Engineer: The target is a putative bacterial 3-methyladenine DNA glycosylase: MKKLASGFYNRADVVKIAKELIGKILVTQFGEGITSGRIVETEAYAGAIDRASHAFNNRRTNRTEVMYKPGGVAYVYLIYGIHQLFNVVTNIKDVPHAILIRALDPIYGINTMLERTGKHRADYTLTKGPGNVSKALGITTSHTGVDLLGDEIYIAEDDFAVAKKDIIATPRIGVDYAGEDAKLPYRFILKDNPYVSGKKTQNTPKA

The starting nanobody, numbered sequentially, is: QVQLVESGGGLVQPGRSLRLSCAASGYTVSDVTAAWYRQAPGKQRELVASITDDGITYYADSVKGRFTISRDNGKNTVYLQMNSLKPEDTAVYYCNVAFSPYWGQGTQVTVSS

A model of the two together, with the target as the first chain:
Amino acid sequence: MKKLASGFYNRADVVKIAKELIGKILVTQFGEGITSGRIVETEAYAGAIDRASHAFNNRRTNRTEVMYKPGGVAYVYLIYGIHQLFNVVTNIKDVPHAILIRALDPIYGINTMLERTGKHRADYTLTKGPGNVSKALGITTSHTGVDLLGDEIYIAEDDFAVAKKDIIATPRIGVDYAGEDAKLPYRFILKDNPYVSGKKTQNTPKA
Amino acid sequence: QVQLVESGGGLVQPGRSLRLSCAASGYTVSDVTAAWYRQAPGKQRELVASITDDGITYYADSVKGRFTISRDNGKNTVYLQMNSLKPEDTAVYYCNVAFSPYWGQGTQVTVSS
């Protein structure tokens, strides 16, 4: 496996990066050991111009400040008081683009993932959905600002090939508050992978 | 830095067509997502159409079937073909590449009898 360098994250087109993350490997290394999974579902958030983004209209708060860092850092936020959602910050300093990792296909450390999630055996729910991704990999809000070039949390690539035709673009989930921007096809999934979240109708390309 | 120059606007009657052009510098338009936005007086800027680097298109419901986004990689230019224009399409039209926070001056489209 080869860890992704800063040049991967420090690029302008957040949608392109979100598609390229499909098939890459998210890795965590904490006291409980190494856990990893293949990224099979991402969502792009285009910052100041995107009504679905926390940084829409350049909203810059203590919560969103991390999005304005140079790309290659973690942004983890809490939703519904219980779910922690892991995002990859991209672009250059002061451009608040981010990519939500919504699902993994597990590779390594499944027993550790089961322990963290309280599950007795692996099934497709283990890393299906962004809350489960973070829980299984041990990612919490305390990891906001962690450098993805470091050793605690990083993204790597191997020889797994993903053809463009196997990446489906579809609307993001749970962003109805964004009005017309909720319809943007900024959610990317690996075709036919059972860990991909969402309803069947949400995962089917529109004609 | 990134510079965007929109052109092709004008005053036209309802039912007519216009083609908008966007000359971009600082990006190769085939490598990035490109988009057209519009802003009518007193309203927020809204997305009209977008095209990704690999050709995935999106159209706002209000323009679907009437507008077509495209690009010419040889000229590094993004186009918006606007057919069957309506008074509601009256706005300043802006292009955007790579979700940049930088905007050009735009080009005025006025649809009026």

How does it sit?

Analyst: Every structure and binding effect here is computed, not measured. The binder's CDR1 meets target A12, D13 and K16, while CDR2 reaches K16, K19, K164 and the K183–P185 stretch. CDR3 lies against a largely hydrophobic patch around target V15 and I49, and the framework contacts R51, K183 and L184.

Engineer: Binder Y58 in CDR2 rests on target K183, L184 and P185, and F99 in CDR3 on D13, V14, V15, A46, I49 and Y186. Is predicted binding impaired by Y58→G with F99→L?

Analyst: Yes, severely, in the prediction. G58 only grazes P185, while L99 keeps V15, A46 and I49 and gains a backbone hydrogen bond to target H97. This trial cannot apportion the blame.

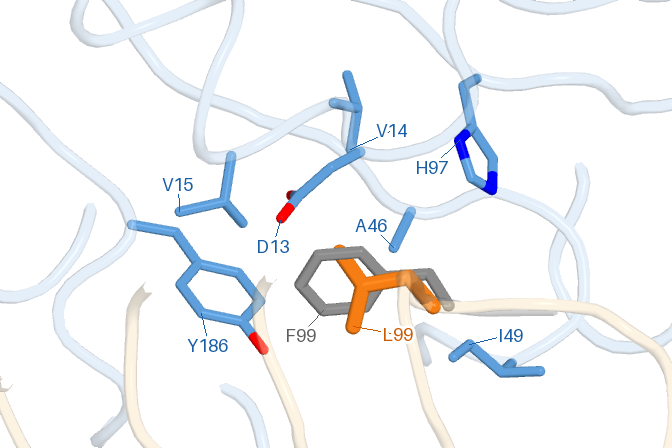
F99→L near target V15, A46, I49 and H97, with the old side chain gray, the new orange and target residues blue. The close-ups each come from a single predicted structure, whose polar contacts are dashed; some don't hold up in repeat predictions, and the text doesn't count them.

Engineer: Is weaker binding predicted for Y58→G alone, removing the ring from target K183–P185?

Analyst: Yes, much weaker binding is predicted, and no reliable pose emerges. The starting design probably leans on that packing.

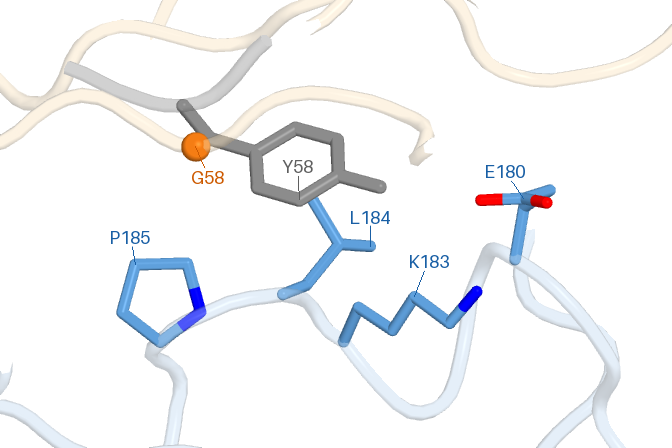
Y58→G near target K183, L184 and P185.

Engineer: Binder D53 in CDR2 forms salt bridges with target K16 and K19. Is D53→P, with Y58→N at the K183–P185 contact, modelled as worse at binding?

Analyst: Yes, it is predicted to be far worse, with no dependable placement. Losing either the charge or the ring could be responsible.

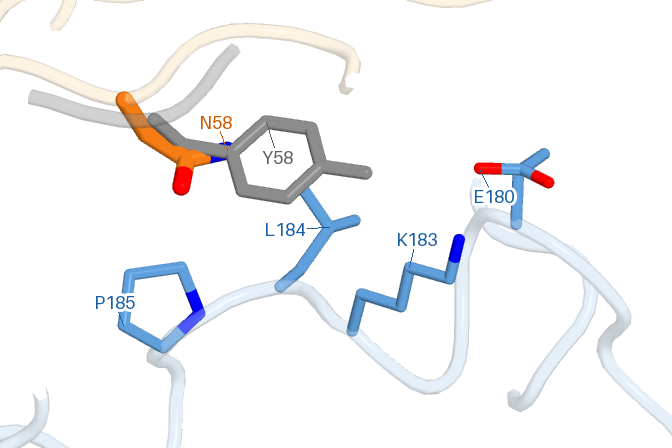
Y58→N near target K183, L184 and P185.

Engineer: Binder T33 in CDR1 hydrogen-bonds to target D13, and F99 covers the hydrophobic patch. Judge T33→V with F99→V: does computed binding drop?

Analyst: Yes, predicted binding drops steeply, and the pose is uncertain. Valine lacks threonine's hydroxyl and may be too short at 99, but these effects aren't separated.

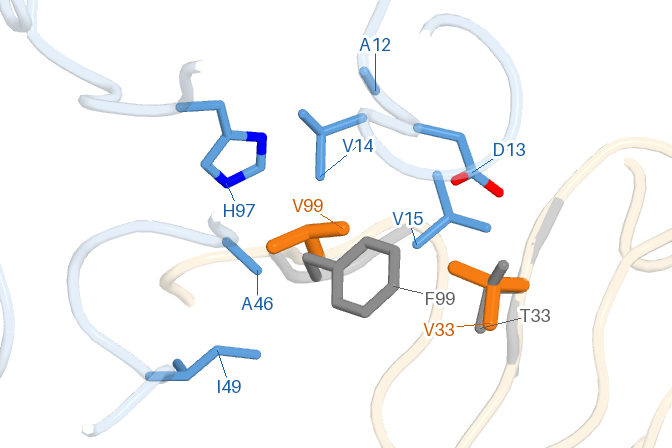
T33→V and F99→V overlaid on the earlier pose, near target D13, V15 and I49.

Engineer: Binder N96 in CDR3 just brushes target I49. If the current lead acquires N96→R, which way would predicted binding move?

Analyst: Sharply downward, the prediction says, with no convincing pose. A long, charged side chain may fit poorly beside that hydrophobic residue.

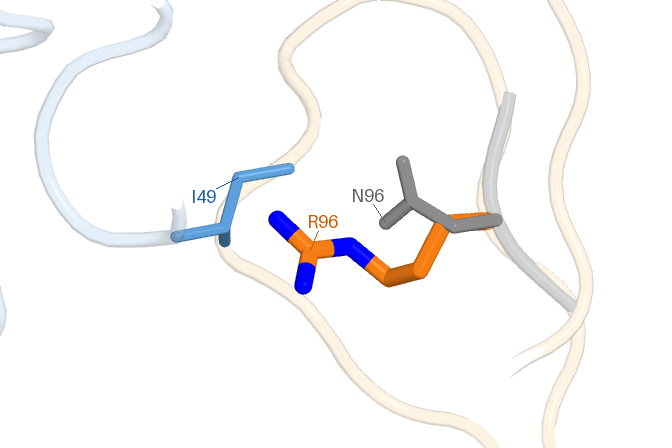
N96→R overlaid on the earlier pose, near target I49.

Engineer: Is computed binding impaired by F99→Y, adding a hydroxyl to the ring against target V15, A46 and I49?

Analyst: Yes, it is modelled as impaired. Tyrosine touches the same residues, so the contacts don't explain it. Perhaps the hydroxyl is costly to bury.

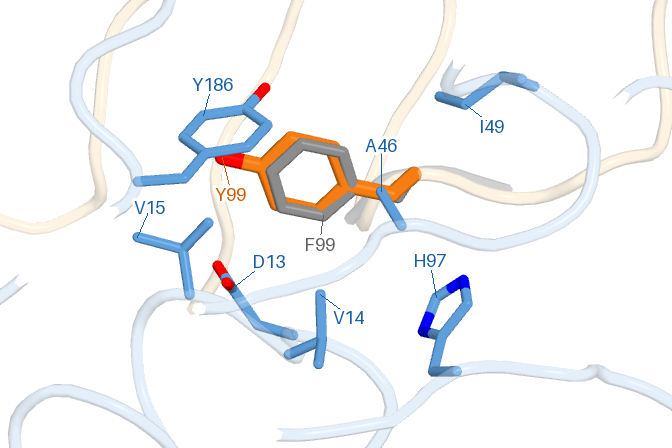
F99→Y near target V15, A46, I49 and Y186.

Engineer: In CDR3, binder S100 skims target I49 and P101 has no stable contact. Is weaker binding expected from S100→A with P101→N?

Analyst: No, better binding is predicted, and both replacements enter the current lead. A100 still skims I49, while N101 settles against target A48 and I49. That added packing may help, though neither replacement is tried alone.

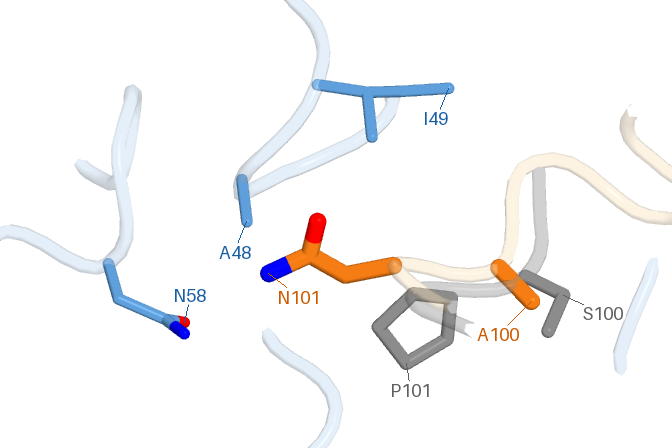
S100→A and P101→N near target A48 and I49.

Engineer: Binder D54 in CDR2 makes a salt bridge with target K19. Is the D54→S variant predicted to be worse than the current lead?

Analyst: Yes, its predicted binding is worse. Serine makes only glancing contact with target K19 and K164, suggesting that these lysines favor a negative partner.

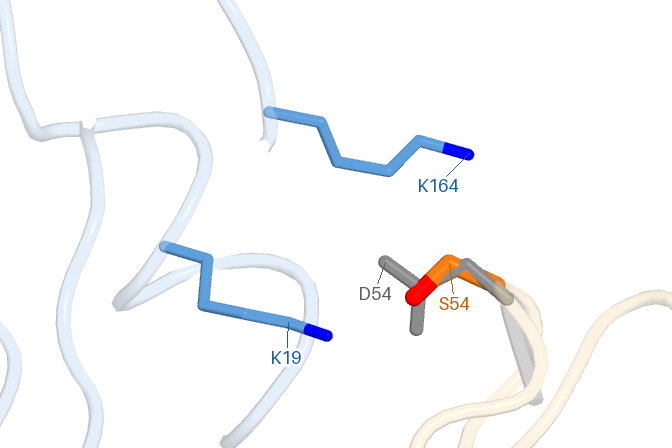
D54→S near target K19 and K164.

Engineer: Binder A100 grazes target I49, and N101 lies against A48 and I49. Judge A100→E with N101→T: does modelled binding drop?

Analyst: Yes, computed binding drops heavily, leaving no trustworthy pose. A charge beside I49 might be unwelcome, or branched threonine might disturb the loop.

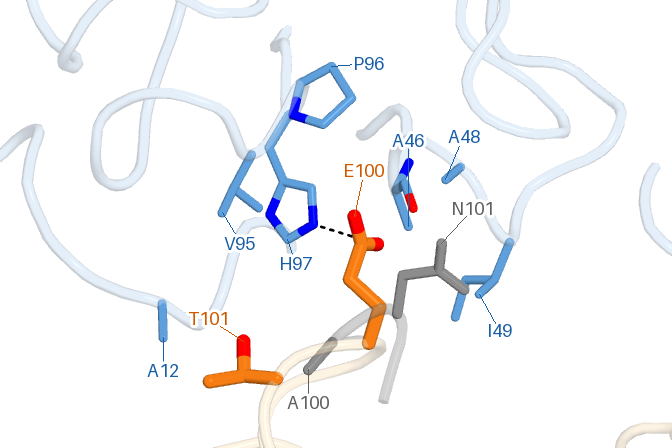
A100→E and N101→T near target A46, A48 and I49.

Engineer: Binder T33 hydrogen-bonds to target D13, and T52 in CDR2 hardly reaches K19. With T33→S and T52→D, which way would computed binding move?

Analyst: Upward, by the prediction, and both join the current lead. S33 keeps the bonds to D13, and D52 forms a salt bridge with K19. Binder D54 gains one with target K164, although D53 loses its bridge to K16 and sits near the like-charged D13. Better pairing with the lysines plausibly helps, but serine's share is unknown.

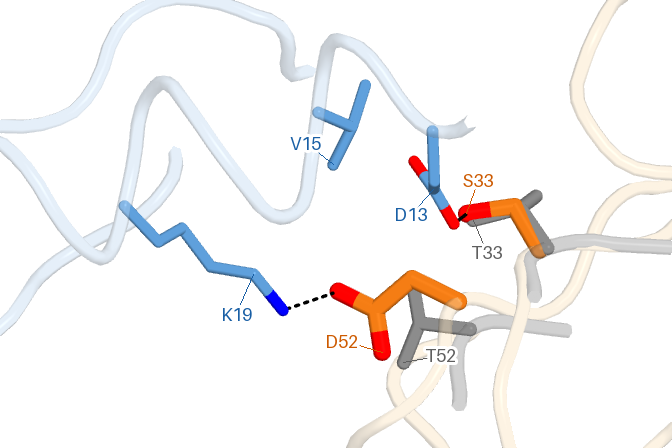
T33→S and T52→D near target D13, V15 and K19.

Engineer: Binder D53 now rests against target K16 and pairs with K19, close to D13. Is modelled binding impaired by D53→E?

Analyst: Yes, greatly, in the prediction, and no pose is secure. The charge is unchanged, so the extra length may misplace it between the lysines and D13.

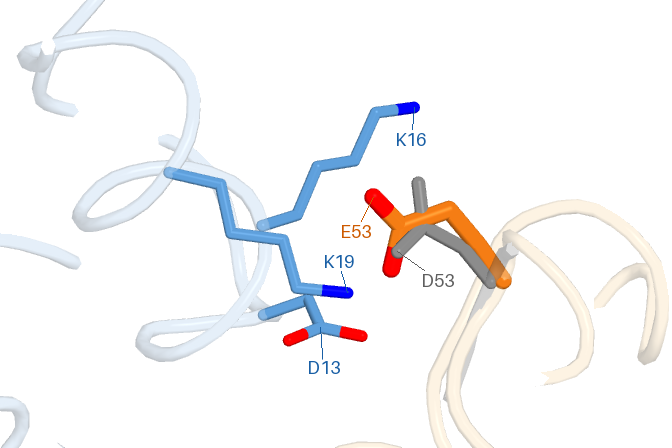
D53→E near target D13, K16 and K19.

Engineer: Binder F99 still spans target D13–V15, A46, I49 and Y186. Is weaker binding predicted for F99→L alone?

Analyst: No, better binding is expected, and the current lead takes it. Leucine gives up D13, V14 and Y186, keeps V15, A46 and I49, and makes a backbone hydrogen bond to H97. Binder I56 also gains packing on target A169. The smaller side chain may let the backbone seat better. The first trial's loss therefore probably came from Y58→G, which also hurt alone.

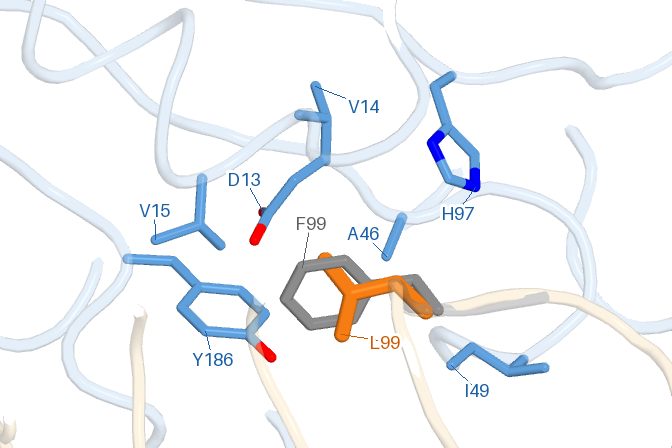
F99→L near target V15, A46, I49 and H97.

Engineer: In CDR2, binder S50 brushes target L184, while Y58 covers K183–P185 and hydrogen-bonds to E180. Is S50→E with Y58→I predicted to be worse at binding?

Analyst: Yes, far worse, as modelled. E50 gains packing and a hydrogen bond with target Y186, but I58 retains only P185. Binder L47 also leaves target L184, and I56 leaves A169. The new bond apparently cannot offset the disruption, whichever replacement causes it.

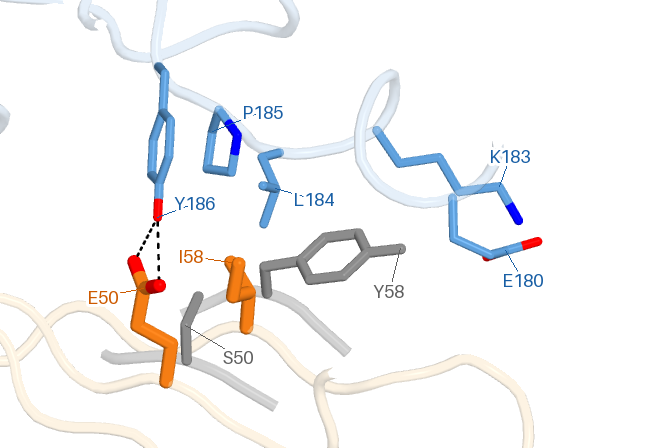
S50→E and Y58→I near target E180 and K183–Y186.

Engineer: Binder S33 bonds to target D13, and D54 pairs with K19 and K164. Judge S33→G with D54→Y: does predicted binding drop?

Analyst: Yes, expected binding falls a long way, with no credible pose. Losing the acid fits the D54→S result, though the missing hydroxyl at 33 may contribute.

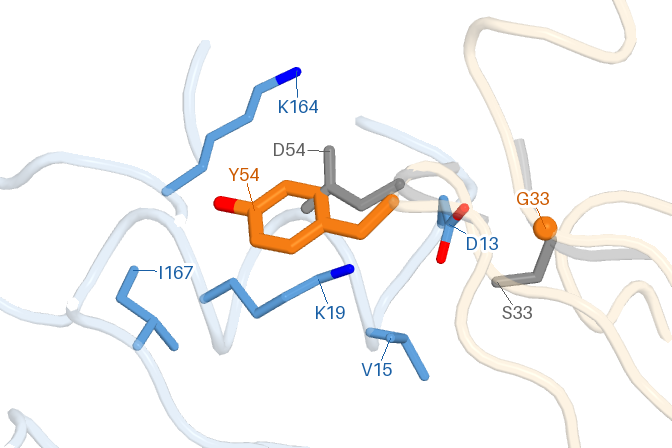
S33→G and D54→Y near target D13, K19 and K164.

Engineer: Binder Y58 still contacts target E180 and K183–P185. If this current lead acquires Y58→G, which way would modelled binding move?

Analyst: Probably nowhere: predicted binding stays about level, and Y58 is kept. Glycine just grazes P185, but binder L47 and A60 now pack against target E180, and Q44 against R51. Those contacts and the accumulated replacements may cushion a loss that the starting design could not absorb.

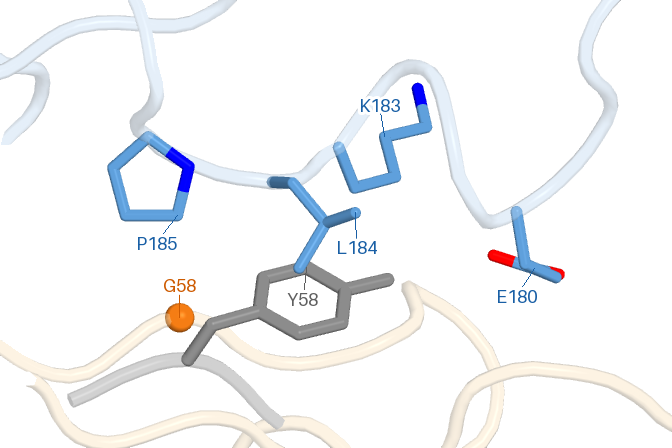
Y58→G near target E180, K183, L184 and P185.

Engineer: Which design is best overall?

Analyst: The one carrying T33→S, T52→D, F99→L, S100→A and P101→N. It has a confidently modelled interface and is predicted to bind far better than the start: QVQLVESGGGLVQPGRSLRLSCAASGYTVSDVSAAWYRQAPGKQRELVASIDDDGITYYADSVKGRFTISRDNGKNTVYLQMNSLKPEDTAVYYCNVALANYWGQGTQVTVSS

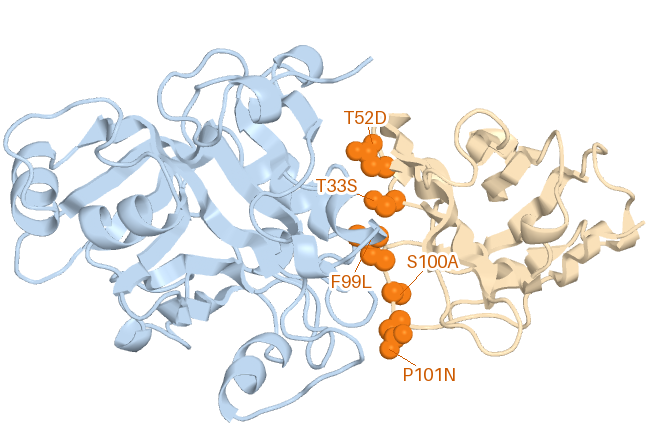
The final complex, with the target pale blue, the binder pale orange and side chains that differ from the start as orange spheres.

Engineer: What does this target want from a binder?

Analyst: The predictions favor aspartates at binder positions 52, 53 and 54, facing target K19 and K164, and a small hydroxyl side chain at 33 for target D13. At 99 they favor leucine against target V15, A46 and I49, followed by alanine at 100 and asparagine at 101, the latter against A48 and I49. Tyrosine at 58 covers target K183–P185, though it matters less in the improved design.

They disfavor lengthening D53, neutralizing D54, tyrosine at 99 and arginine at 96. Glutamate at 50 or 100 is also suspect, though each appears only alongside another replacement.